The target is a C-type lectin domain of mouse macrophage mannose receptor 1.

Target sequence: YKDYQYYFSKEKETMDNARAFCKKNFGDLATIKSESEKKFLWKYINKNGGQSPYFIGMLISMDKKFIWMDGSKVDFVAWATGEPNFANDDENCVTMYTNSGFWNDINCGYPNNFICQ

Starting minibinder sequence: STLRERIEEEFDDAEYNFLMAEGQPSEAQQKIAYLQHRIAGLQGSGSARAKKKIRKHRARIAQLRKNIPQFKKDAVVLKKELDVVRRRLAAL

Backbone model:
Amino acid sequence: YKDYQYYFSKEKETMDNARAFCKKNFGDLATIKSESEKKFLWKYINKNGGQSPYFIGMLISMDKKFIWMDGSKVDFVAWATGEPNFANDDENCVTMYTNSGFWNDINCGYPNNFICQ
Amino acid sequence: STLRERIEEEFDDAEYNFLMAEGQPSEAQQKIAYLQHRIAGLQGSGSARAKKKIRKHRARIAQLRKNIPQFKKDAVVLKKELDVVRRRLAAL
């Protein structure tokens, strides 16, 4: 997308392991800053057969603020209907669904695919 | 831009909207499965905190199950819109 390169994982990892992989091999977990960027990533996943949610580089703080891991301003979000639900204090990580490209809050220790940039 | 280019943009947008809506039922089912996994991990505890979390997860599951029929209806509407644009493009 524009000047960015993305890596779509073939393995599932916890958030910590996924981020460590992205930092070692790329830069960090992906940020998604526009509907156009979301649509681009969604099209790639759907062409290439990704079947499970992908961690992205957003965290949810203990006071329920959204934070990009790269420190950039959060001015675009794509939450699925009824998300984030904040059902308990241990869902501080964010995934992108493969079918819709909408986002969901999830436990950081639950293994998922992930997107690096 | 040409008439053809305008209709092609309408088709791309209609297709994206339809496929997003078509994906929502299965994504709701994936969230339900995740929440059921969380419930299973909590049922051994018996603590008041664990019981409260289980009730919250079960309420969310119930809401997701209620949402699925509407997601399917939304996808049907968007499919009809996509088919209209597809026919207009084919007529060029």

All structures and binding outcomes here are computed predictions, not laboratory measurements.

The first variant, E27I/Q30T, changes two polar residues in helix 1 of the binder. Their contacts are unknown because the starting design cannot be placed reliably on the target. Modeling suggests that the binder loses affinity. Its placement stays uncertain, so no contact explains the loss.

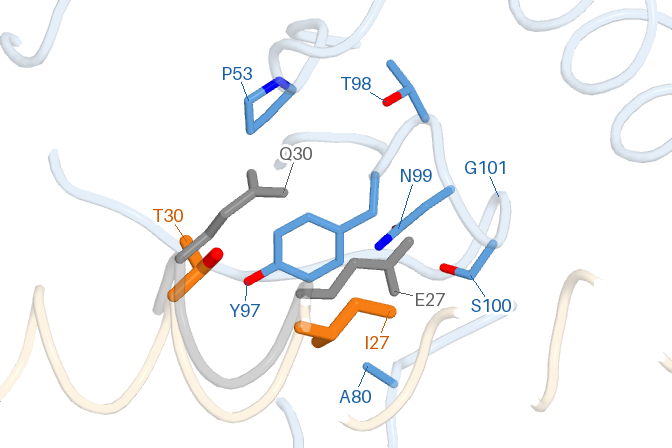
E27I/Q30T near target Pro53, Tyr97 and Asn99, with old side chains gray, new ones orange and target residues blue. Each close-up shows one of several predicted models, with close polar atoms joined by dashes; the text counts only contacts that most of the models share.

R60H replaces an arginine in helix 2, whose contacts are also unknown. Predicted binding comes out far stronger than for the starting design. The binder now settles into a defined position, where His60 hydrogen-bonds to target Glu83 and Asn85 and rests against the latter. A compact ring that can both donate and accept hydrogen bonds probably suits this loop. R60H is carried forward.

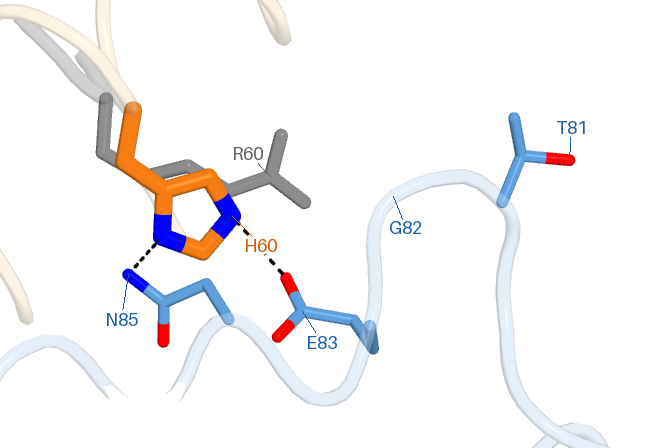
R60H beside target Glu83 and Asn85.

D12T/L19N changes Asp12, which forms salt bridges with target Lys39 and Lys43, and Leu19, which lies against target Trp42. The pair seems to hurt predicted binding. Thr12 only grazes Lys39, and Asn19 offers Trp42 a polar amide. Either the lost charge pairing or the poorer hydrophobic match could be responsible.

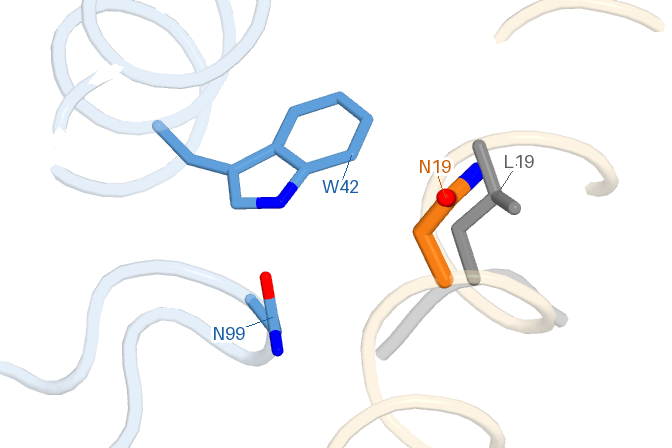
L19N near target Trp42 and Asn99.

Q24R/H60R replaces Gln24, which touches target Phe102, and the histidine that bonds to target Glu83 and Asn85. This binder is predicted to fall far short of the best design so far. It has no reliable placement, like the earlier designs with Arg60, although Arg24 may also contribute.

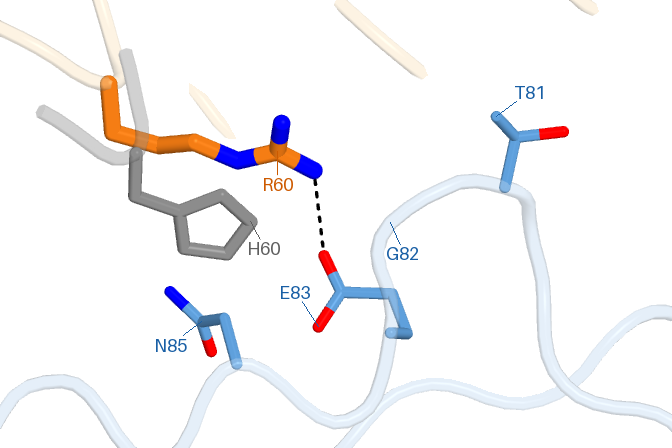
H60R beside target Thr81, Glu83 and Asn85.

H60Q puts an amide in place of the same histidine, the partner of target Glu83 and Asn85. The variant shows greatly reduced binding in the model and cannot be positioned with confidence. Glutamine also donates and accepts hydrogen bonds, so the shape and rigidity of the ring probably matter too.

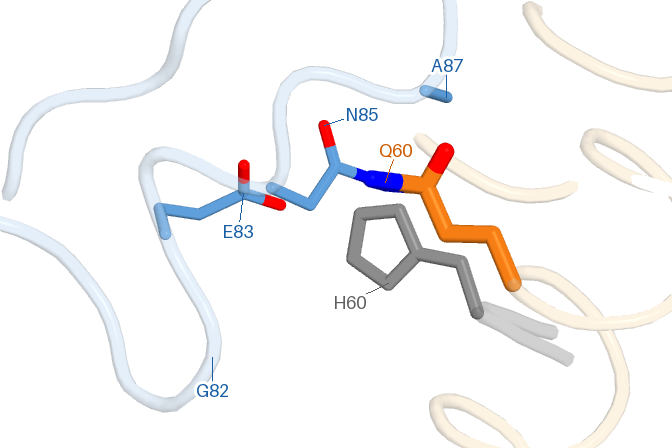
H60Q near target Glu83, Asn85 and Ala87.

Q24K places a positive charge where the binder meets target Phe102. Modeling suggests a large loss of affinity, with no dependable structure to inspect. Both variants with a cation at position 24 fare badly, which suggests that this spot prefers a neutral side chain.

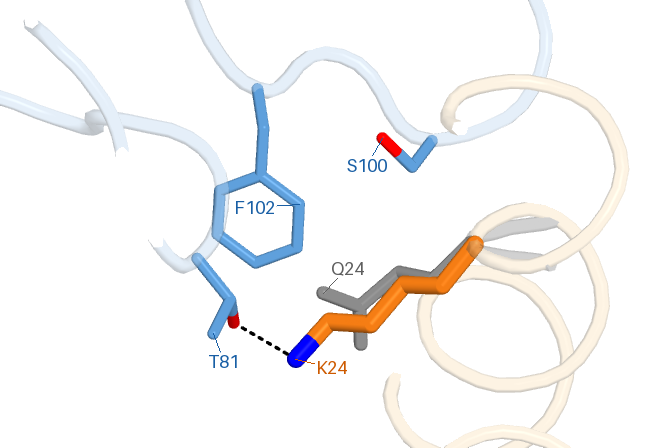
Q24K near target Thr81, Ser100 and Phe102.

Y16W enlarges Tyr16, which hydrogen-bonds to Glu35 and Lys38 and lies against Glu35, Lys39 and Trp42, all in a target helix. Predicted binding comes out weaker than for the best design so far. Trp16 keeps the hydrogen bond to Glu35 but not to Lys38, and binder Asp13 loses its salt bridge to Lys39. The bulkier ring may disturb these polar contacts.

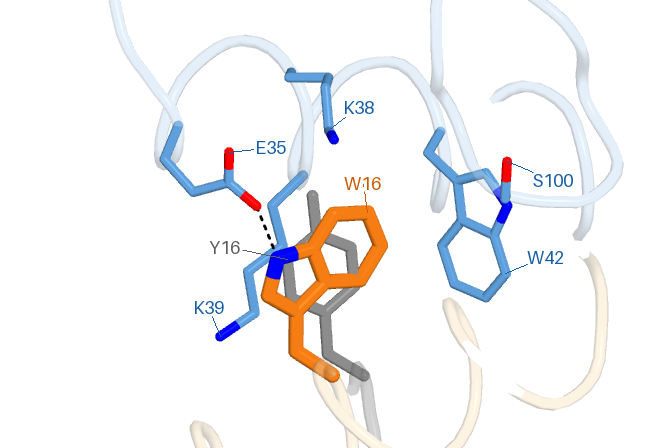
Y16W among target Glu35, Lys38, Lys39 and Trp42.

Y16D/H60L replaces both the tyrosine on that target helix and the histidine at target Glu83 and Asn85. In the model, the pair seems to hurt. Asp16 takes over salt bridges to target Lys39 and Lys43 as binder Asp12 and Asp13 lose theirs. Leu60 touches target Asn85 and Ala87, but its side chain cannot hydrogen-bond, a plausible cost that this pair does not isolate.

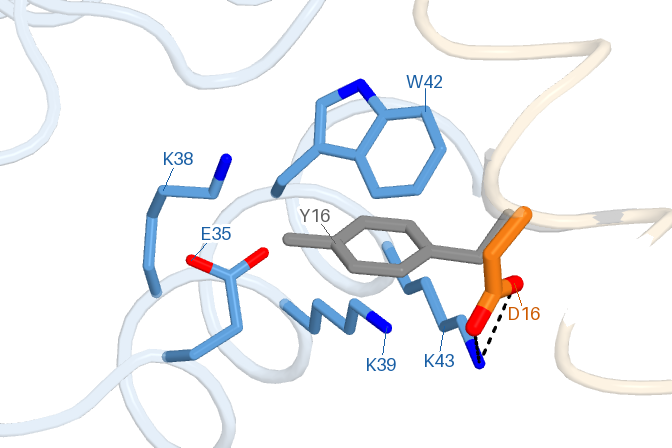
Y16D near target Lys39, Trp42 and Lys43.

E27D/K56N shortens Glu27, which touches target Tyr97 and hydrogen-bonds to the loop at Asn99 and Ser100, and Lys56, which rests on target Ala87. This binder is predicted to outbind the best design so far. Asp27 bonds to the side chains of both Asn99 and Ser100, while Asn56 bonds to target Asn88 and the Ala87 backbone. Binder Lys31 also gains a salt bridge to target Glu91. Shorter polar side chains may fit one or both loops better, and both changes are kept.

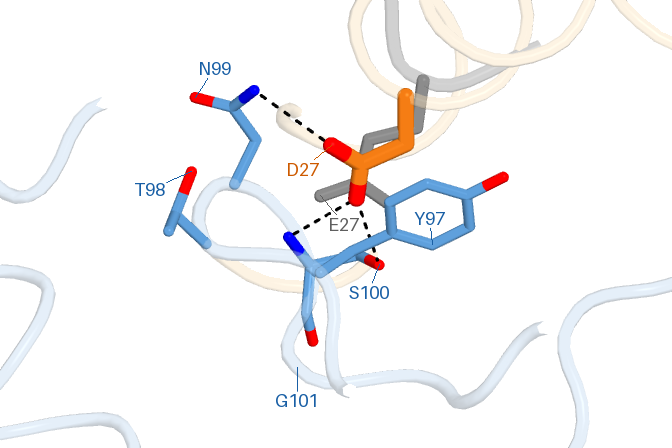
E27D beside target Tyr97, Asn99 and Ser100.

Y16F/F71M removes the hydroxyl from Tyr16, which bonds to target Glu35 and Lys38, and replaces Phe71, which touches target Thr81. The variant shows reduced predicted binding. Phe16 still lies on the target helix and Met71 still meets Thr81, but the tyrosine's hydrogen bonds and the salt bridges of binder Asp12 disappear. These polar losses may explain the decline.

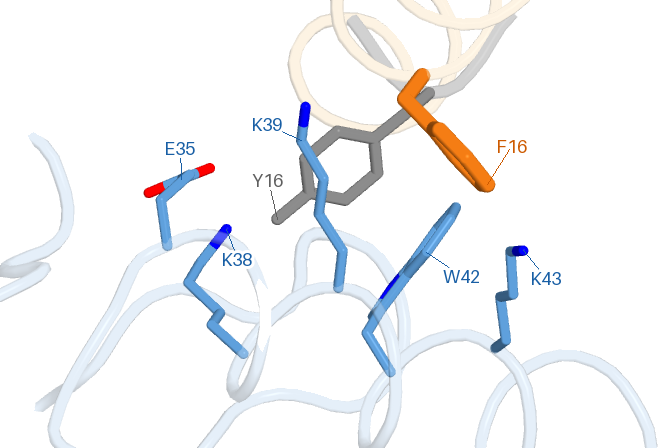
Y16F near target Glu35, Lys38 and Trp42.

K31Q/L64F changes Lys31, which forms salt bridges with target Glu83, Glu91 and Asp105 and bonds to Asn104, and Leu64, which only brushes Glu83. Modeling suggests that affinity drops sharply. Gln31 hydrogen-bonds to target Tyr97 and Asn104, while Phe64 remains peripheral. The likeliest cause is that the acidic cluster has lost its positive partner.

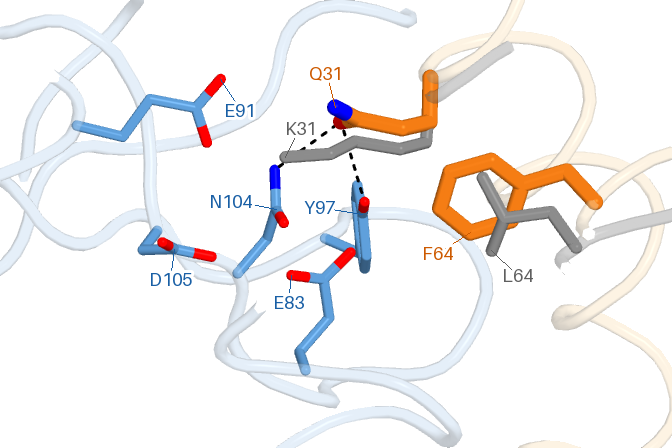
K31Q/L64F with target Glu83, Glu91, Asn104 and Asp105.

K53Y replaces a lysine that touches target Asn88 and pairs with target Asp90. Predicted binding comes out about equal to that of the best design so far. Tyr53 lies against both residues, and its backbone bonds to Asn88, perhaps offsetting the lost salt bridge. The change is not kept.

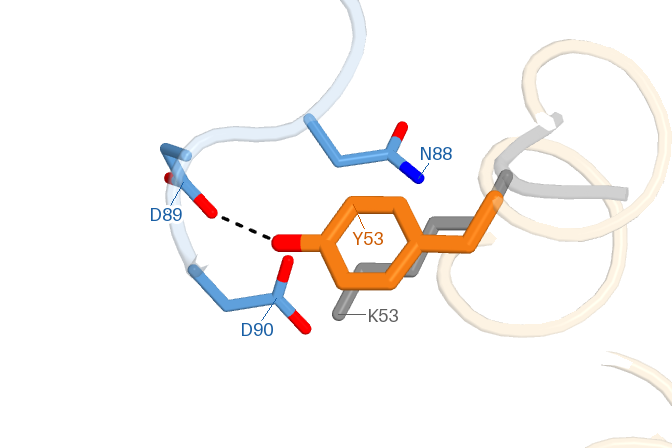
K53Y beside target Asn88 and Asp90.

N17L changes a binder residue with no persistent target contact. It seems to do essentially nothing to predicted binding. Leu17 has no steady partner either, which probably explains the result, and Asn17 stays.

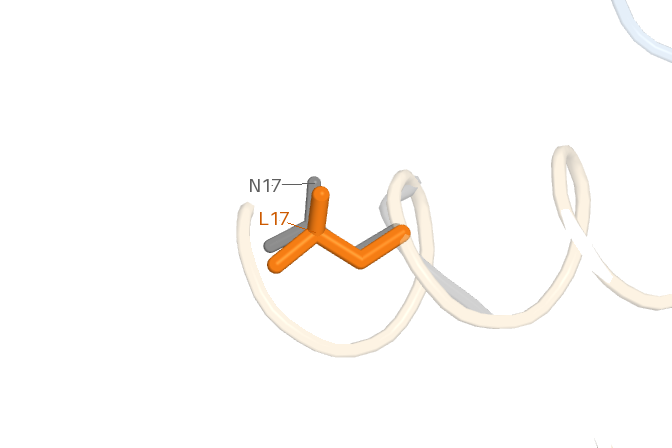
N17L, with no target residue close enough to draw.

Y34F removes the hydroxyl from Tyr34, which hydrogen-bonds to target Glu91 and the Asn107 backbone and lies against Glu91, Ile106 and Tyr110. This binder is predicted to underperform the best design so far. Phe34 still meets Ile106 and Tyr110 but makes neither hydrogen bond, so the hydroxyl appears to add something that the ring alone cannot.

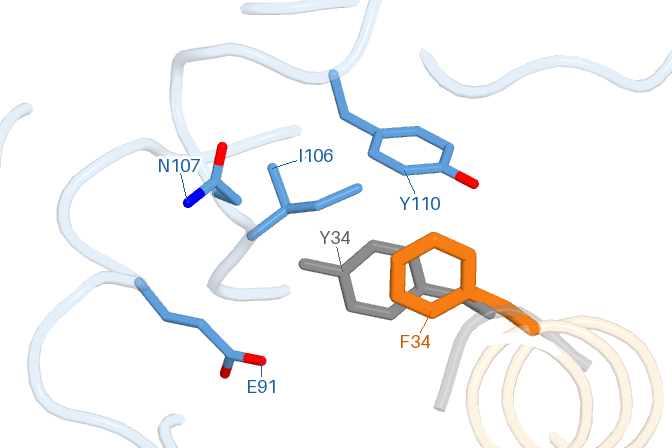
Y34F among target Glu91, Ile106, Asn107 and Tyr110.

Y16D/Q30W replaces the tyrosine bonded to target Glu35 and Lys38, along with Gln30, which only skims target Gln51, Pro53 and Tyr97. The variant shows improved predicted binding, and both changes are carried forward. Trp30 spreads across target Pro53, Ile106 and Tyr110. Asp16 touches target Trp42 and pairs with Lys43, while binder Met20 reaches Trp42 and binder Asp12 and Asp13 lose their salt bridges. Added hydrophobic contact may explain the gain, but neither change can be credited alone.

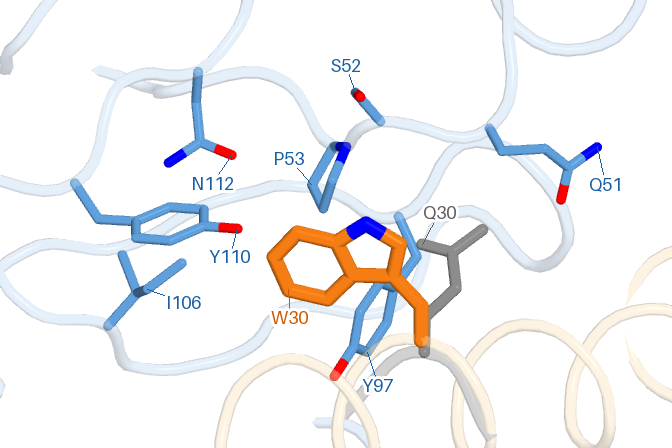
Q30W near target Pro53, Ile106 and Tyr110.

W30V/H37Y shrinks the tryptophan on that patch and replaces His37, which touches target Tyr110. Modeling suggests that the binder retains about the same affinity. Val30 reaches only target Pro53, and Tyr37 stays on Tyr110. Contact with Pro53 may be enough, or Tyr37 may compensate for the smaller side chain. Neither change is kept.

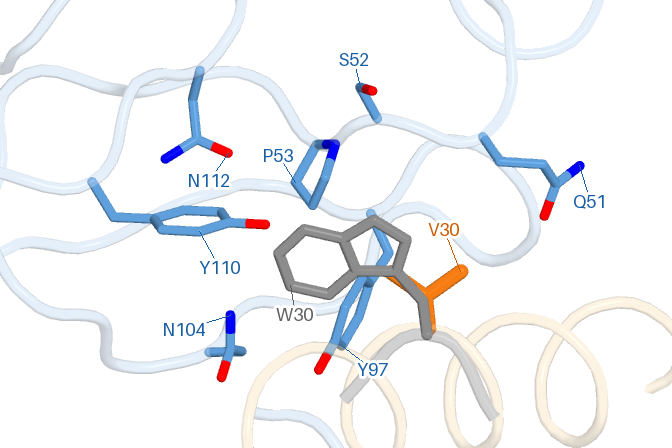
W30V near target Pro53 and Tyr110.

D27L/N67Q changes Asp27, which hydrogen-bonds to target Asn99 and Ser100, and Asn67, which grazes target Thr81. Predicted binding comes out far weaker than for the best design so far. Leu27 touches only target Tyr97, and Gln67 has no steady contact. The lost hydrogen bonds at position 27 are the more likely cause, since a leucine side chain cannot replace them.

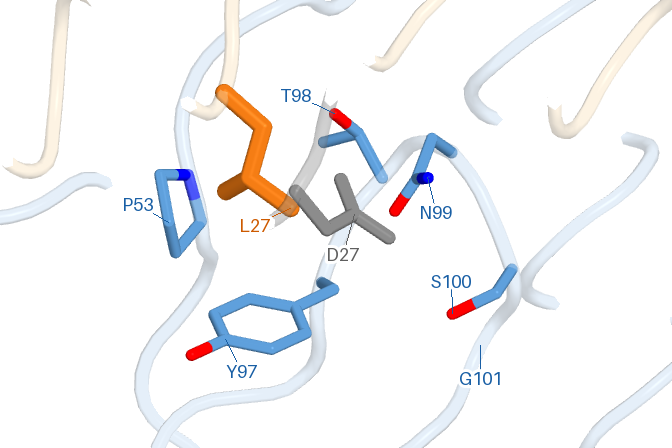
D27L beside target Tyr97, Asn99 and Ser100.

D16H/H60R replaces the aspartate at target Trp42 and Lys43 and the histidine at target Glu83 and Asn85. The pair seems to hurt predicted binding. His16 touches target Lys39 and Trp42 but forms no salt bridge. Arg60 now has a defined position, pairing with Glu83 and bonding to the target Thr81 backbone, but lacks the hydrogen bond to Asn85. The rest of the interface may now hold well enough to accommodate arginine, and either change could account for the loss.

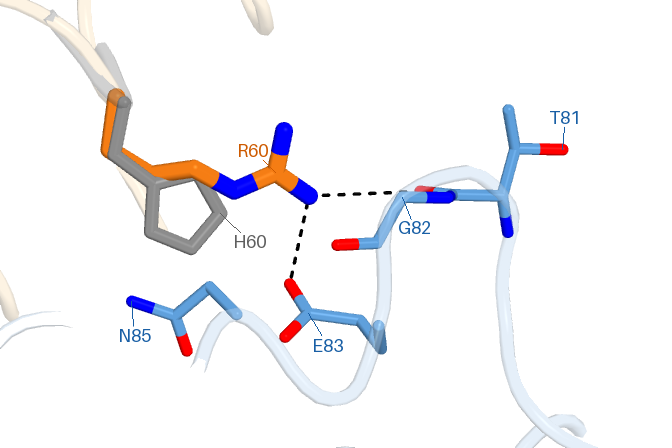
H60R with target Thr81, Gly82, Glu83 and Asn85.

Y34K/F71Q replaces two binder aromatics, Tyr34 at target Glu91, Ile106, Asn107 and Tyr110, and Phe71 at target Thr81. This binder is predicted to underperform the best design so far. Lys34 engages only Tyr110, Gln71 scarcely reaches Thr81, and binder Lys31 loses its salt bridges to target Glu83 and Asp105. Removing the rings may loosen neighboring contacts as well as their own.

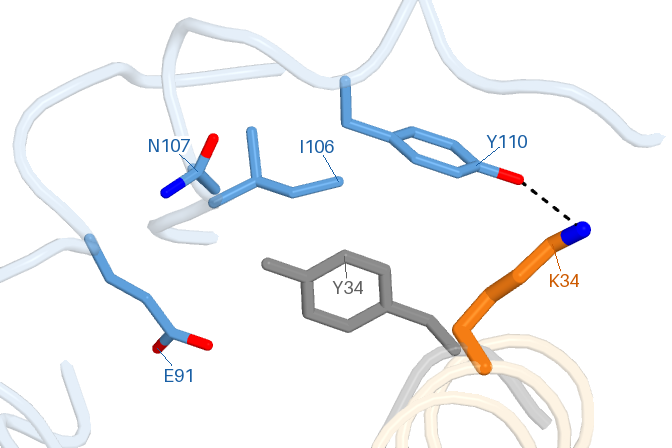
Y34K near target Glu91, Ile106 and Tyr110.

The best design overall is Y16D/E27D/Q30W/K56N/R60H, which has a confidently modeled interface and is predicted to bind far better than the starting design.

Final sequence: STLRERIEEEFDDAEDNFLMAEGQPSDAQWKIAYLQHRIAGLQGSGSARAKKKIRNHRAHIAQLRKNIPQFKKDAVVLKKELDVVRRRLAAL

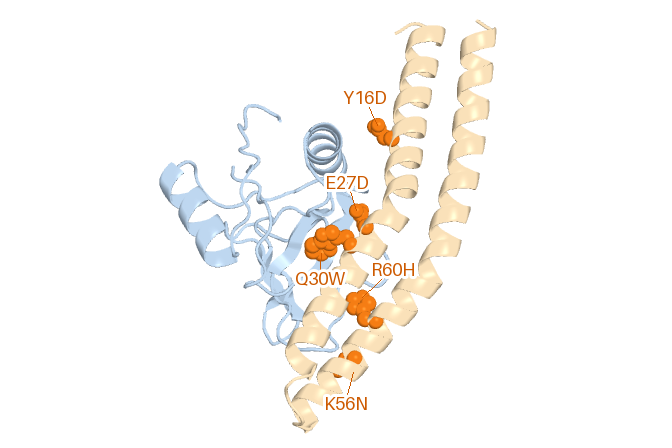
The final complex, with the target pale blue, the binder pale orange and side chains that differ from the start as orange spheres.

For this target, the predictions favor a binder with well-matched polar anchors: Lys31 at the acidic cluster of target Glu83, Glu91 and Asp105, His60 at target Glu83 and Asn85, and Tyr34 with its hydroxyl at target Glu91 and Asn107. They also favor short hydrogen-bonding side chains, Asp27 at target Asn99 and Ser100 and Asn56 at target Ala87 and Asn88, and a hydrophobic residue at position 30 over target Pro53. Support for positions 27, 30, 31 and 56 comes only from paired changes. Along the target helix, the favored binder sets Leu19 and Met20 against Trp42 and an acidic residue near Lys43, although the best choice at position 16 may depend on the accompanying changes.

Binder positions 17 and 53 tolerate the changes tried. The predictions disfavor a positive charge at position 24, a neutral residue at 31, replacement of His60, and nonpolar side chains that give up the hydrogen bonds at 27 or 34.